# Nanobody Variants Against a Dinitrogenase Cofactor Biosynthesis Domain

The target is a dinitrogenase iron-molybdenum cofactor biosynthesis domain-containing protein from Pseudomonadota. The site poses a mixed chemical problem. A β-strand offers backbone hydrogen-bonding groups, and beside it lies a helix surface of alanines and a tryptophan, with charged residues nearby. A binder must satisfy the strand's polar backbone while burying greasy side chains against the helix. Nothing here was tested at the bench: structures and binding outcomes alike are a model's predictions.

Target sequence: MRVAVATPDYQTVGGHAGQARRWLVFEAEPGRAPTPAGQVELSKDQVFHHWRDEAGPHPLDGVAAVIAASAGEGFLRRMEKRGVATVMTGETDPAAAVAAWCANAVTPPKPRPIGRLLCKVRDLFSEHR

Starting nanobody sequence: QVQLVETGGGLVQAGGSLRLSCAASGNISSFALVGWYRQAPGKQRELVAAINNVGRTNYADSVQGRFTISRDNAKNAVYLQMNSLTPEDTAVYFCNARGFIVRLDDDDYEYWGQGTQVTVSS

Folding the sequences together gives this model.
């Protein structure tokens, strides 16, 4: 599956998805390291904040997910209607961010024995599940 | 909260088949990605298969051609058909589901089932 990562510099994850011009594309499969599949620079009119679906095909059409540092509610709703997941992360390495979303969490969730707070503390120690 | 329930595990002889089911308490069509993970004793949990909301599938190399993931929105379920089973497929199998909005730094973006045991005897 193809995954697009918003980037300010083609080297790091960053930016607000709706305003991002630069994107890295990865081919991602479960159980494999992500493979770089190109770079995309959107024109001003193709930045998602400014782009309308009536304008025709978009350069990022067909991705299963987009990854960014942040995304606004309008972007989130738009992507959901298109069947595209939006992934927000503090991870700065694009390949690591793609891998984390694809491989995600190596530890099964533990039962939550007492209250939400105790379960949350255990989840932090269990690598964010 | 959404709950996921796995069924269909059990004991089967090598070369046999099983079909696992993952049923959700919420609408399964509201998830961007549904997958099966497995964990054998002493090993890390690994992804087996995943299916997105438009029916695109991905498989681990170890199960490619033997296992099939499918989605039935009318039954609100995702299935894993496991054929040509070997003892190396023995594990607890977990269903996982993820929404369209994923915050990787938080722990509220995905749901897990309790798991179902699959045991393949020689």
């Amino acid at each position: 599956m193809r995954v697009a990562v918003a980037t300010p510099d083609y080297q790091t994850v960053g930016g607000h998805a709706g305003q991002a011009r630069r994107w890295l594309v990865f081919e991602a499969e479960p159980g494999r390291a992500p493979t770089p599949a190109g770079q995309v620079e959107l024109s001003k009119d193709q930045v998602f904040h400014h782009w309308r679906d009536e304008a025709g095909p978009h350069p990022l059409d067909g991705v299963a997910a987009v990854i960014a540092a942040s995304a606004g509610e309008g972007f989130l709703r738009r992507m959901e209607k298109r069947g595209v997941a939006t992934v927000m992360t503090g991870e700065t390495d694009p390949a690591a961010a793609v891998a984390a979303w694809c491989a995600n969490a190596v530890t099964p969730p533990k039962p939550r024995p007492i209250g939400r707070l105790l379960c949350k503390v255990r989840d932090l120690f269990s690598e964010h599940r | 909260q959404v709950q996921l329930v796995e069924t269909g595990g059990g004991l089967v002889q090598a070369g046999g088949s099983l079909r696992l089911s993952c049923a959700a308490s919420g609408n399964i069509s509201s998830f961007a990605l549904v997958g099966w993970y497995r964990q054998a004793p002493g090993k890390q949990r690994e992804l087996v298969a995943a299916i997105n909301n438009v029916g695109r599938t991905n498989y681990a190399d170890s199960v490619q051609g033997r296992f099939t993931i499918s989605r039935d929105n009318a039954k609100n379920a995702v299935y894993l058909q496991m054929n040509s089973l070997t003892p190396e497929d023995t594990a607890v199998y977990f269903c996982n589901a993820r929404g369209f909005i994923v915050r990787l730094d938080d722990d509220d973006y995905e749901y897990w089932g309790q798991g179902t045991q699959v045991t393949v005897s020689s």

Residues are numbered sequentially along each chain. In the starting model, most of the work fell to the binder's CDR3 loop. F100, V102 and L104 formed backbone-to-backbone hydrogen bonds with T86 and M88 of the target strand. The L104 side chain sat against target V87, T89 and A100, and R98 hydrogen-bonded to the backbone of target W101.

## L104I with Y109L

Two CDR3 mutations were made together, L104I and Y109L. The L104I/Y109L variant should bind the target less tightly than the running best, which was kept. L104 had filled a greasy patch and bonded to the M88 backbone, while Y109 had no steady target contact. Neither new residue could be placed reliably. Isoleucine is as greasy as leucine but differently branched, so shape may have mattered, though the pair cannot be separated.

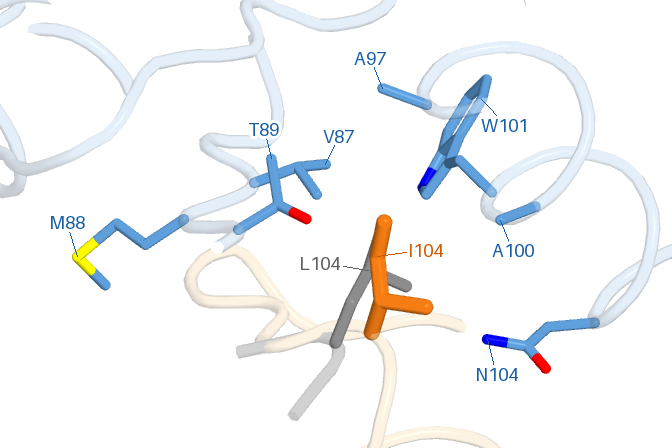
Close-up of L104I, old side chain gray and new one orange, with target residues V87, M88, T89, A97, A100, W101 and N104 in blue. In every panel, a dashed line is a polar contact in that particular model; the description keeps to bonds found in a majority of the models.

## L104E

L104E was made alone. The predicted binding of this variant to the target underperformed the running best, which again stood. The modelled position of E104 was too uncertain to compare contacts. A likely reason is that a negative charge replaced a greasy side chain where the target presents V87 and A100.

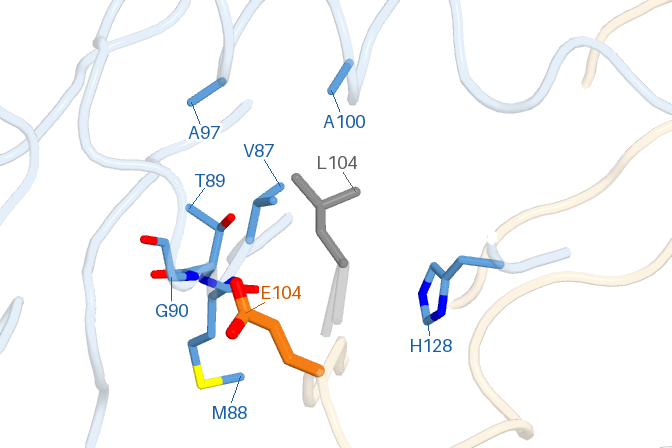
Close-up of L104E, laid onto the earlier design's pose, with target residues V87, M88, T89, G90, A97, A100 and H128.

## D105Y

The next mutation, D105Y, sat one position along CDR3. Once the D105Y variant was considered, binding to the target was expected to stay level with the running best, so the mutation was not carried forward. D105 had touched target T89 and hydrogen-bonded to the backbone of G90. Y105 instead hydrogen-bonded to target E91 and lay against A100, as the pose shifted. The new contacts may simply have offset the lost ones.

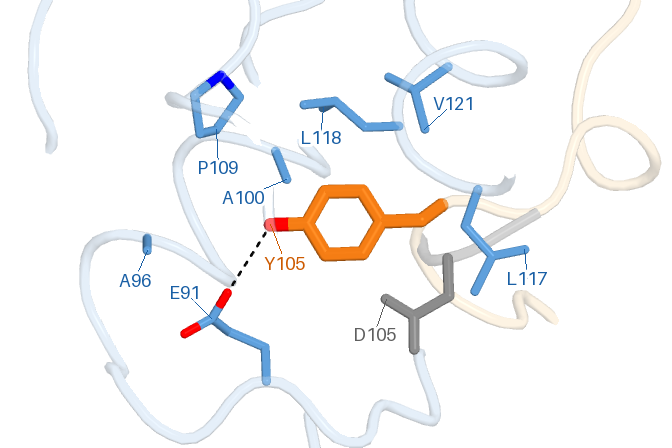
Close-up of D105Y, with target residues E91, A96, A100, P109, L117, L118 and V121.

## N58S with E110N

N58S in CDR2 was combined with E110N in CDR3. The variant was annotated as probably a better binder, and it became the new running best. S58 still rested against target P30, as N58 had, and residue 110 only grazed target A105 before and after. The pose shifted, but these contacts do not explain the predicted gain, nor show which mutation supplied it.

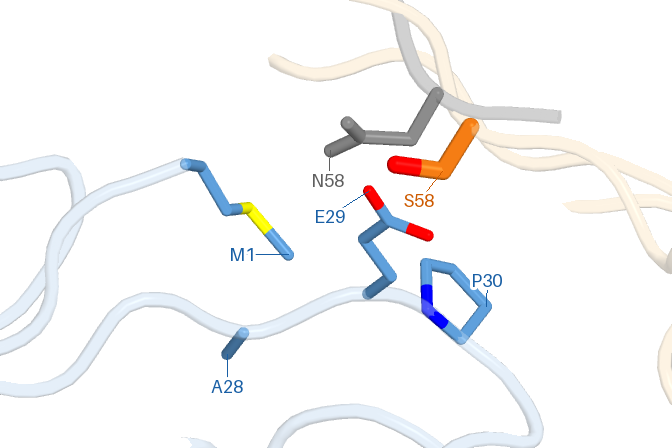
Close-up of N58S, with target residues M1, A28, E29 and P30.

## N53S with R98I

N53S in CDR2 was paired with R98I in CDR3. This variant should bind the target less tightly than the running best, which was retained. N53 had rested on target G83; S53 only brushed E80 and G83. R98 had hydrogen-bonded to the W101 backbone, whereas I98 merely grazed A105. Isoleucine's side chain cannot form such a bond, a plausible cause, but the pairing leaves each mutation's share open.

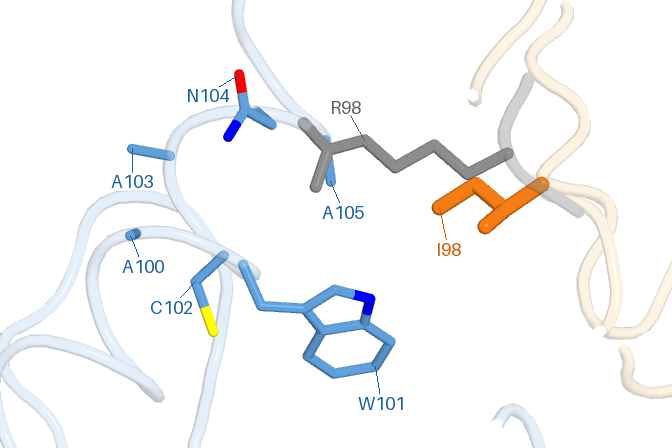
Close-up of R98I, with target residues A100, W101, C102, A103, N104 and A105.

## L33W with S58N

L33W in CDR1 was combined with S58N, which restored the starting residue in CDR2. The predicted binding of this variant paralleled that of the running best, and neither mutation was kept. W33 reached target A64, where L33 had only skimmed M1. N58 hydrogen-bonded to target E29 in place of serine's contact with P30. CDR2 gained contacts around G83, but V102 lost its contact with W101; gains and losses may have balanced.

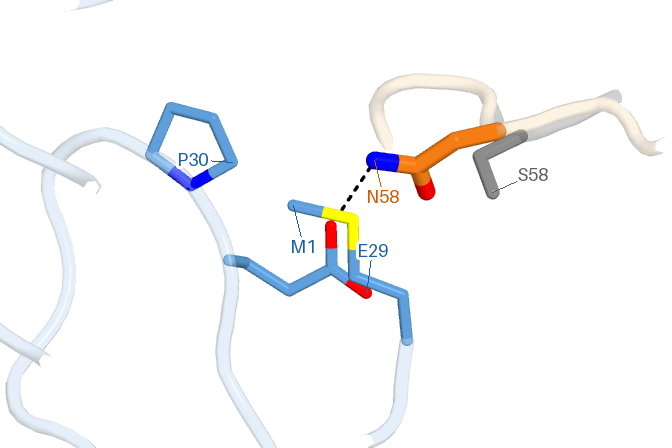
Close-up of S58N, the old binder laid onto the new pose, with target residues M1, E29 and P30.

## D107Y with Y109I

Two CDR3 mutations, D107Y and Y109I, were made together. Once this variant was considered, binding to the target was expected to increase relative to the running best, and both mutations were carried forward. Residue 107 had no steady target contact before or after, and I109 lost the slight touch that Y109 had made on A100 and N104. Contacts appeared elsewhere: A32 met target A85, V54 met G83, and N52 hydrogen-bonded to the G83 backbone. The benefit may therefore be indirect, through the shifted pose.

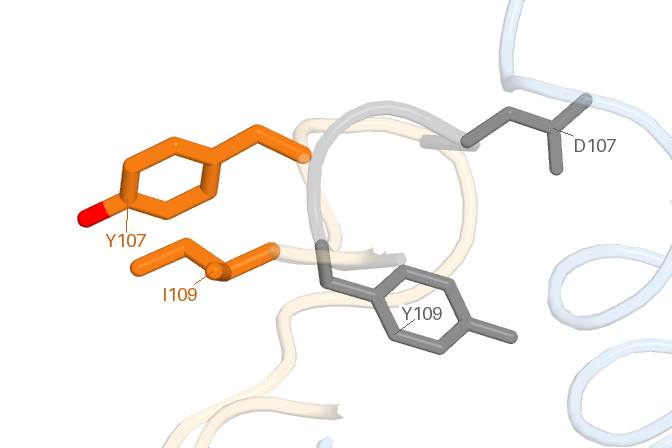
Close-up of D107Y and Y109I, the old binder laid onto the new pose, with no target residue close enough to be drawn.

## R98I with L104A

R98I returned, now alongside L104A. The variant was annotated as probably a much worse binder, and the running best stayed in place. R98 had hydrogen-bonded to the W101 backbone and lain against W101 and A105; L104 had covered V87, T89, A100 and W101. Neither replacement could be placed reliably. Alanine is too small to fill leucine's space, and isoleucine lacks arginine's polar group, so both may have contributed.

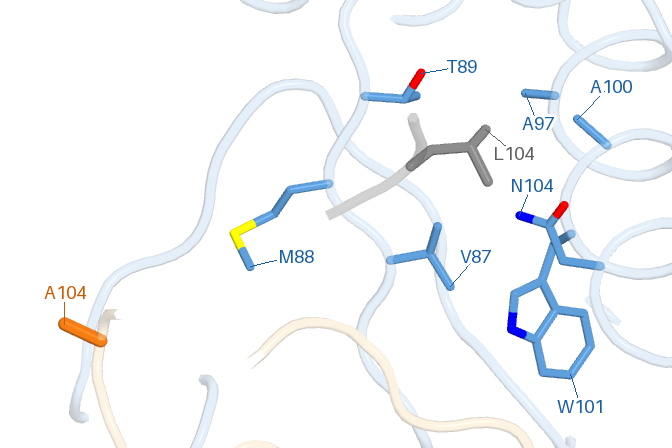
Close-up of L104A, laid onto the earlier design's pose, with target residues V87, M88, T89, A97, A100, W101 and N104.

## R98T with L104A

L104A was tried again, this time with R98T. This variant should bind the target far less tightly than the running best, which remained unchanged. Once more, neither new residue had a dependable position. Threonine is polar but much shorter than arginine, so it may not replace R98's contacts with W101 and A105. The shared L104A still prevents a separate verdict on residue 98.

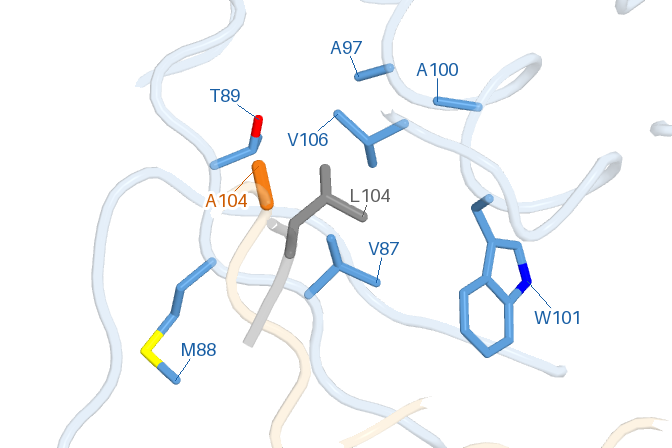
Close-up of L104A, with target residues V87, M88, T89, A97, A100, W101 and V106.

## N53S

N53S was now made alone in CDR2. Its predicted binding to the target far outperformed the running best, and the mutation was carried forward. Both N53 and S53 only skimmed target E80 and G83, so the contacts offer no explanation for so large a change. Serine is smaller than asparagine while still polar, which evidently suits the model here, but the mechanism remains unclear.

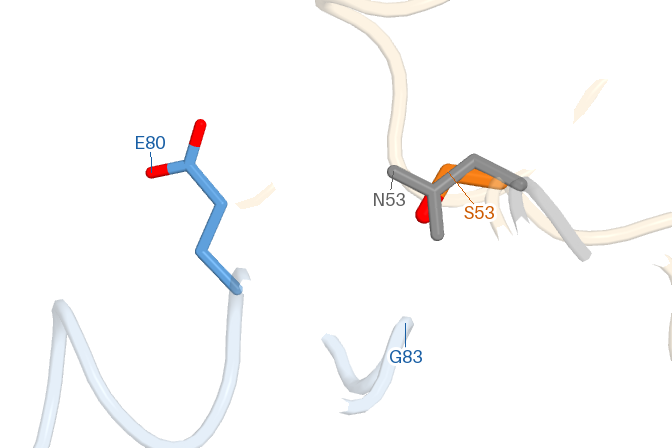
Close-up of N53S, with target residues E80 and G83.

## R98E with I109Y

R98E was combined with I109Y, which restored the earlier tyrosine. Once this variant was considered, binding to the target was expected to decrease greatly relative to the running best, which was kept. E98 still hydrogen-bonded to W101, but arginine's packing against W101 and A105 was gone. Residue 109 had no steady contact either way. Elsewhere, L33 lost W101 and N52 lost G83. The reversed charge at 98 may have been unfavorable, though the mutations were not separated.

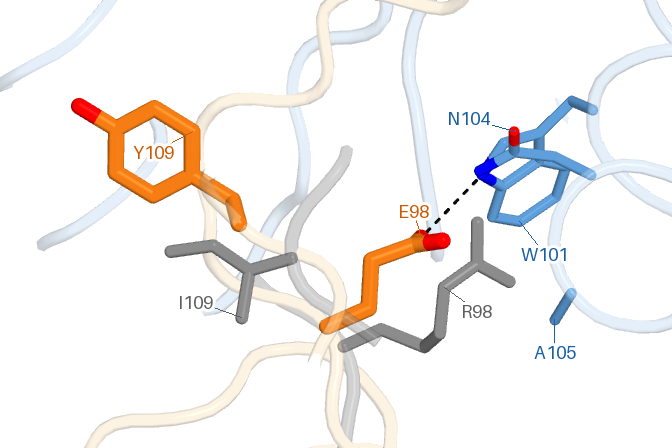
Close-up of R98E and I109Y, with target residues W101, N104 and A105.

## L104K with D106I

Two neighboring parts of CDR3 changed, through L104K and D106I. The variant was annotated as probably a much worse binder, and the running best did not change. K104 kept the backbone bond to M88 but lost the side-chain packing on V87, T89, A97, A100 and W101. D106's backbone had bonded to target R112; I106 made no steady contact. A charged lysine probably suits this greasy patch poorly, although D106I may also have contributed.

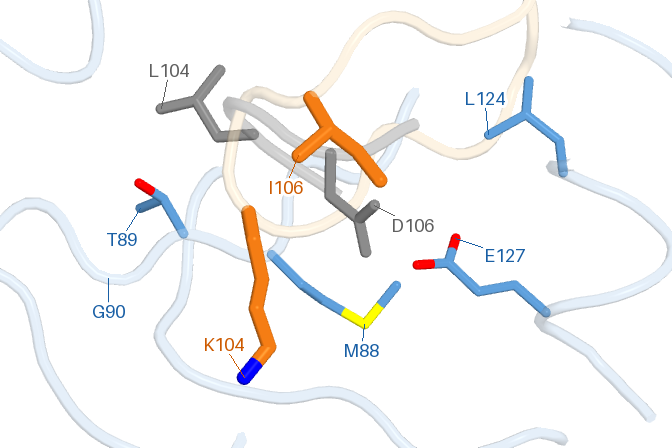
Close-up of L104K and D106I, the old binder laid onto the new pose, with target residues M88, T89, G90, L124 and E127.

## R103S

R103S was made alone in CDR3. This variant should bind the target far less tightly than the running best, which was retained. Arginine and serine both made only a slight touch on target M88, so the listed contacts do not account for the loss. The mutation removed a positive charge and much of the side chain's length; either could matter.

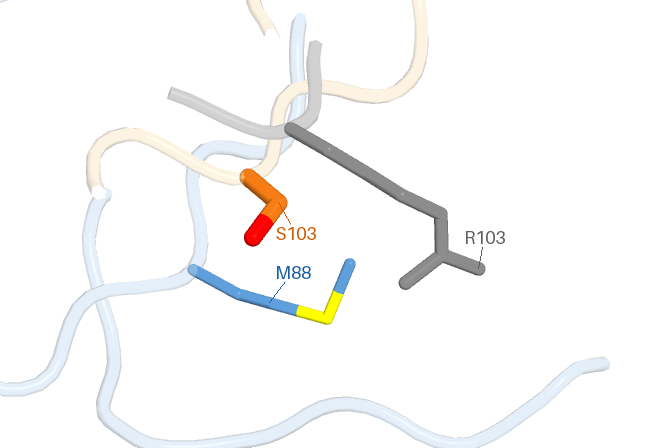
Close-up of R103S, with target residue M88.

## L104R

L104R placed a long, positively charged side chain at the central CDR3 position. Its predicted binding to the target underperformed the running best, which stood. R104 kept the backbone bond to M88 and rested against T89 and G90, but lost V87, A97, A100 and W101. Contacts from N110 and W112 to the A105 backbone also disappeared. Arginine's charge probably fits the greasy surface less well than leucine.

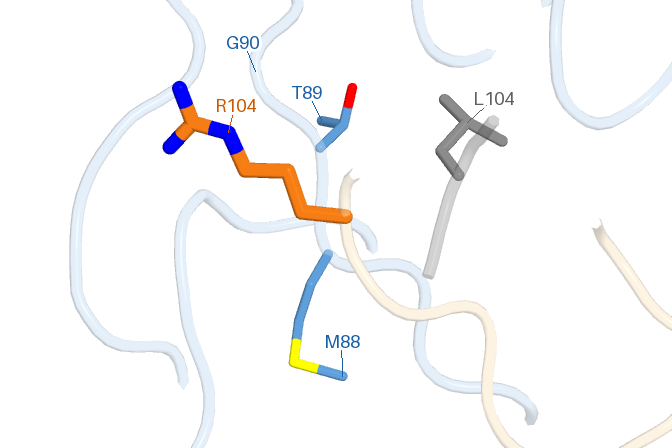
Close-up of L104R, the old binder laid onto the new pose, with target residues M88, T89 and G90.

## F100L

F100L replaced an aromatic CDR3 side chain with a smaller greasy one. Once this variant was considered, binding to the target was expected to decrease greatly relative to the running best, so F100 was kept. L100 preserved the backbone bond to T86 and the contacts with E80 and G83, but lost V84. V102 also lost its contact with W101. Leucine's smaller, non-aromatic side chain probably covers this surface less fully.

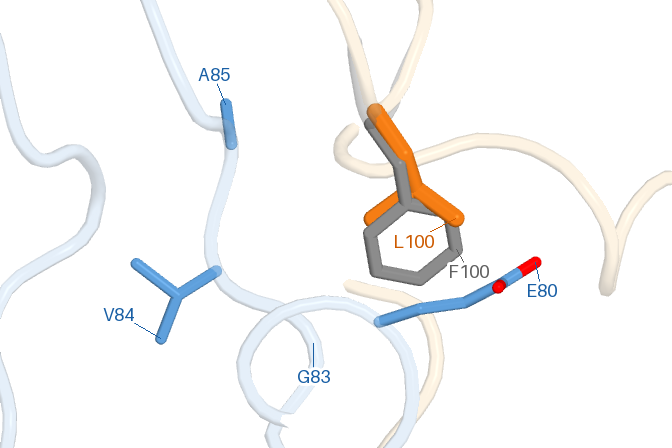
Close-up of F100L, with target residues E80, G83, V84 and A85.

## The overall best design

The best design combined N53S, N58S, D107Y, Y109I and E110N, and its binding was predicted to be far stronger than that of the starting nanobody.

Final nanobody sequence: QVQLVETGGGLVQAGGSLRLSCAASGNISSFALVGWYRQAPGKQRELVAAINSVGRTSYADSVQGRFTISRDNAKNAVYLQMNSLTPEDTAVYFCNARGFIVRLDDYDINYWGQGTQVTVSS

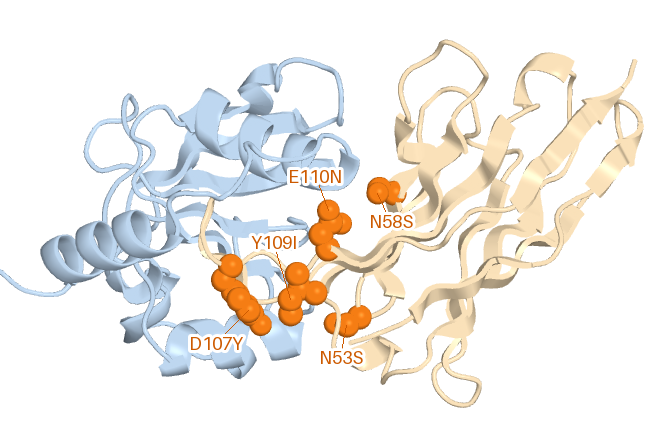
The whole final complex, target pale blue and binder pale orange, with side chains that differ from the start shown as orange spheres.

## What this target wants from a binder

The predictions favor a CDR3 that pairs with the target strand through its backbone while filling the neighboring greasy surface. Position 104 is central and favors leucine. Glutamate and arginine each lowered predicted binding on their own; isoleucine, alanine and lysine did so only in combination, so their individual costs are less certain. Keeping the backbone bond to M88 was not enough when the side chain's packing was lost.

Position 100 favors a large aromatic side chain beside E80, G83 and V84, since leucine alone was predicted to be much worse. Arginine is favored at 98, where it reaches W101 and A105; isoleucine, threonine and glutamate all appeared in weaker variants, but always with a second mutation. Arginine is also favored at 103, for reasons the contacts leave open.

In CDR2, a small polar serine at 53 is strongly favored in the later design, though its earlier pairing with R98I was not. Serine at 58, tyrosine at 107, isoleucine at 109 and asparagine at 110 belong to favored combinations, not individually proven improvements. The clearest things to avoid are charge at 104, a smaller side chain at 100 and loss of arginine at 103.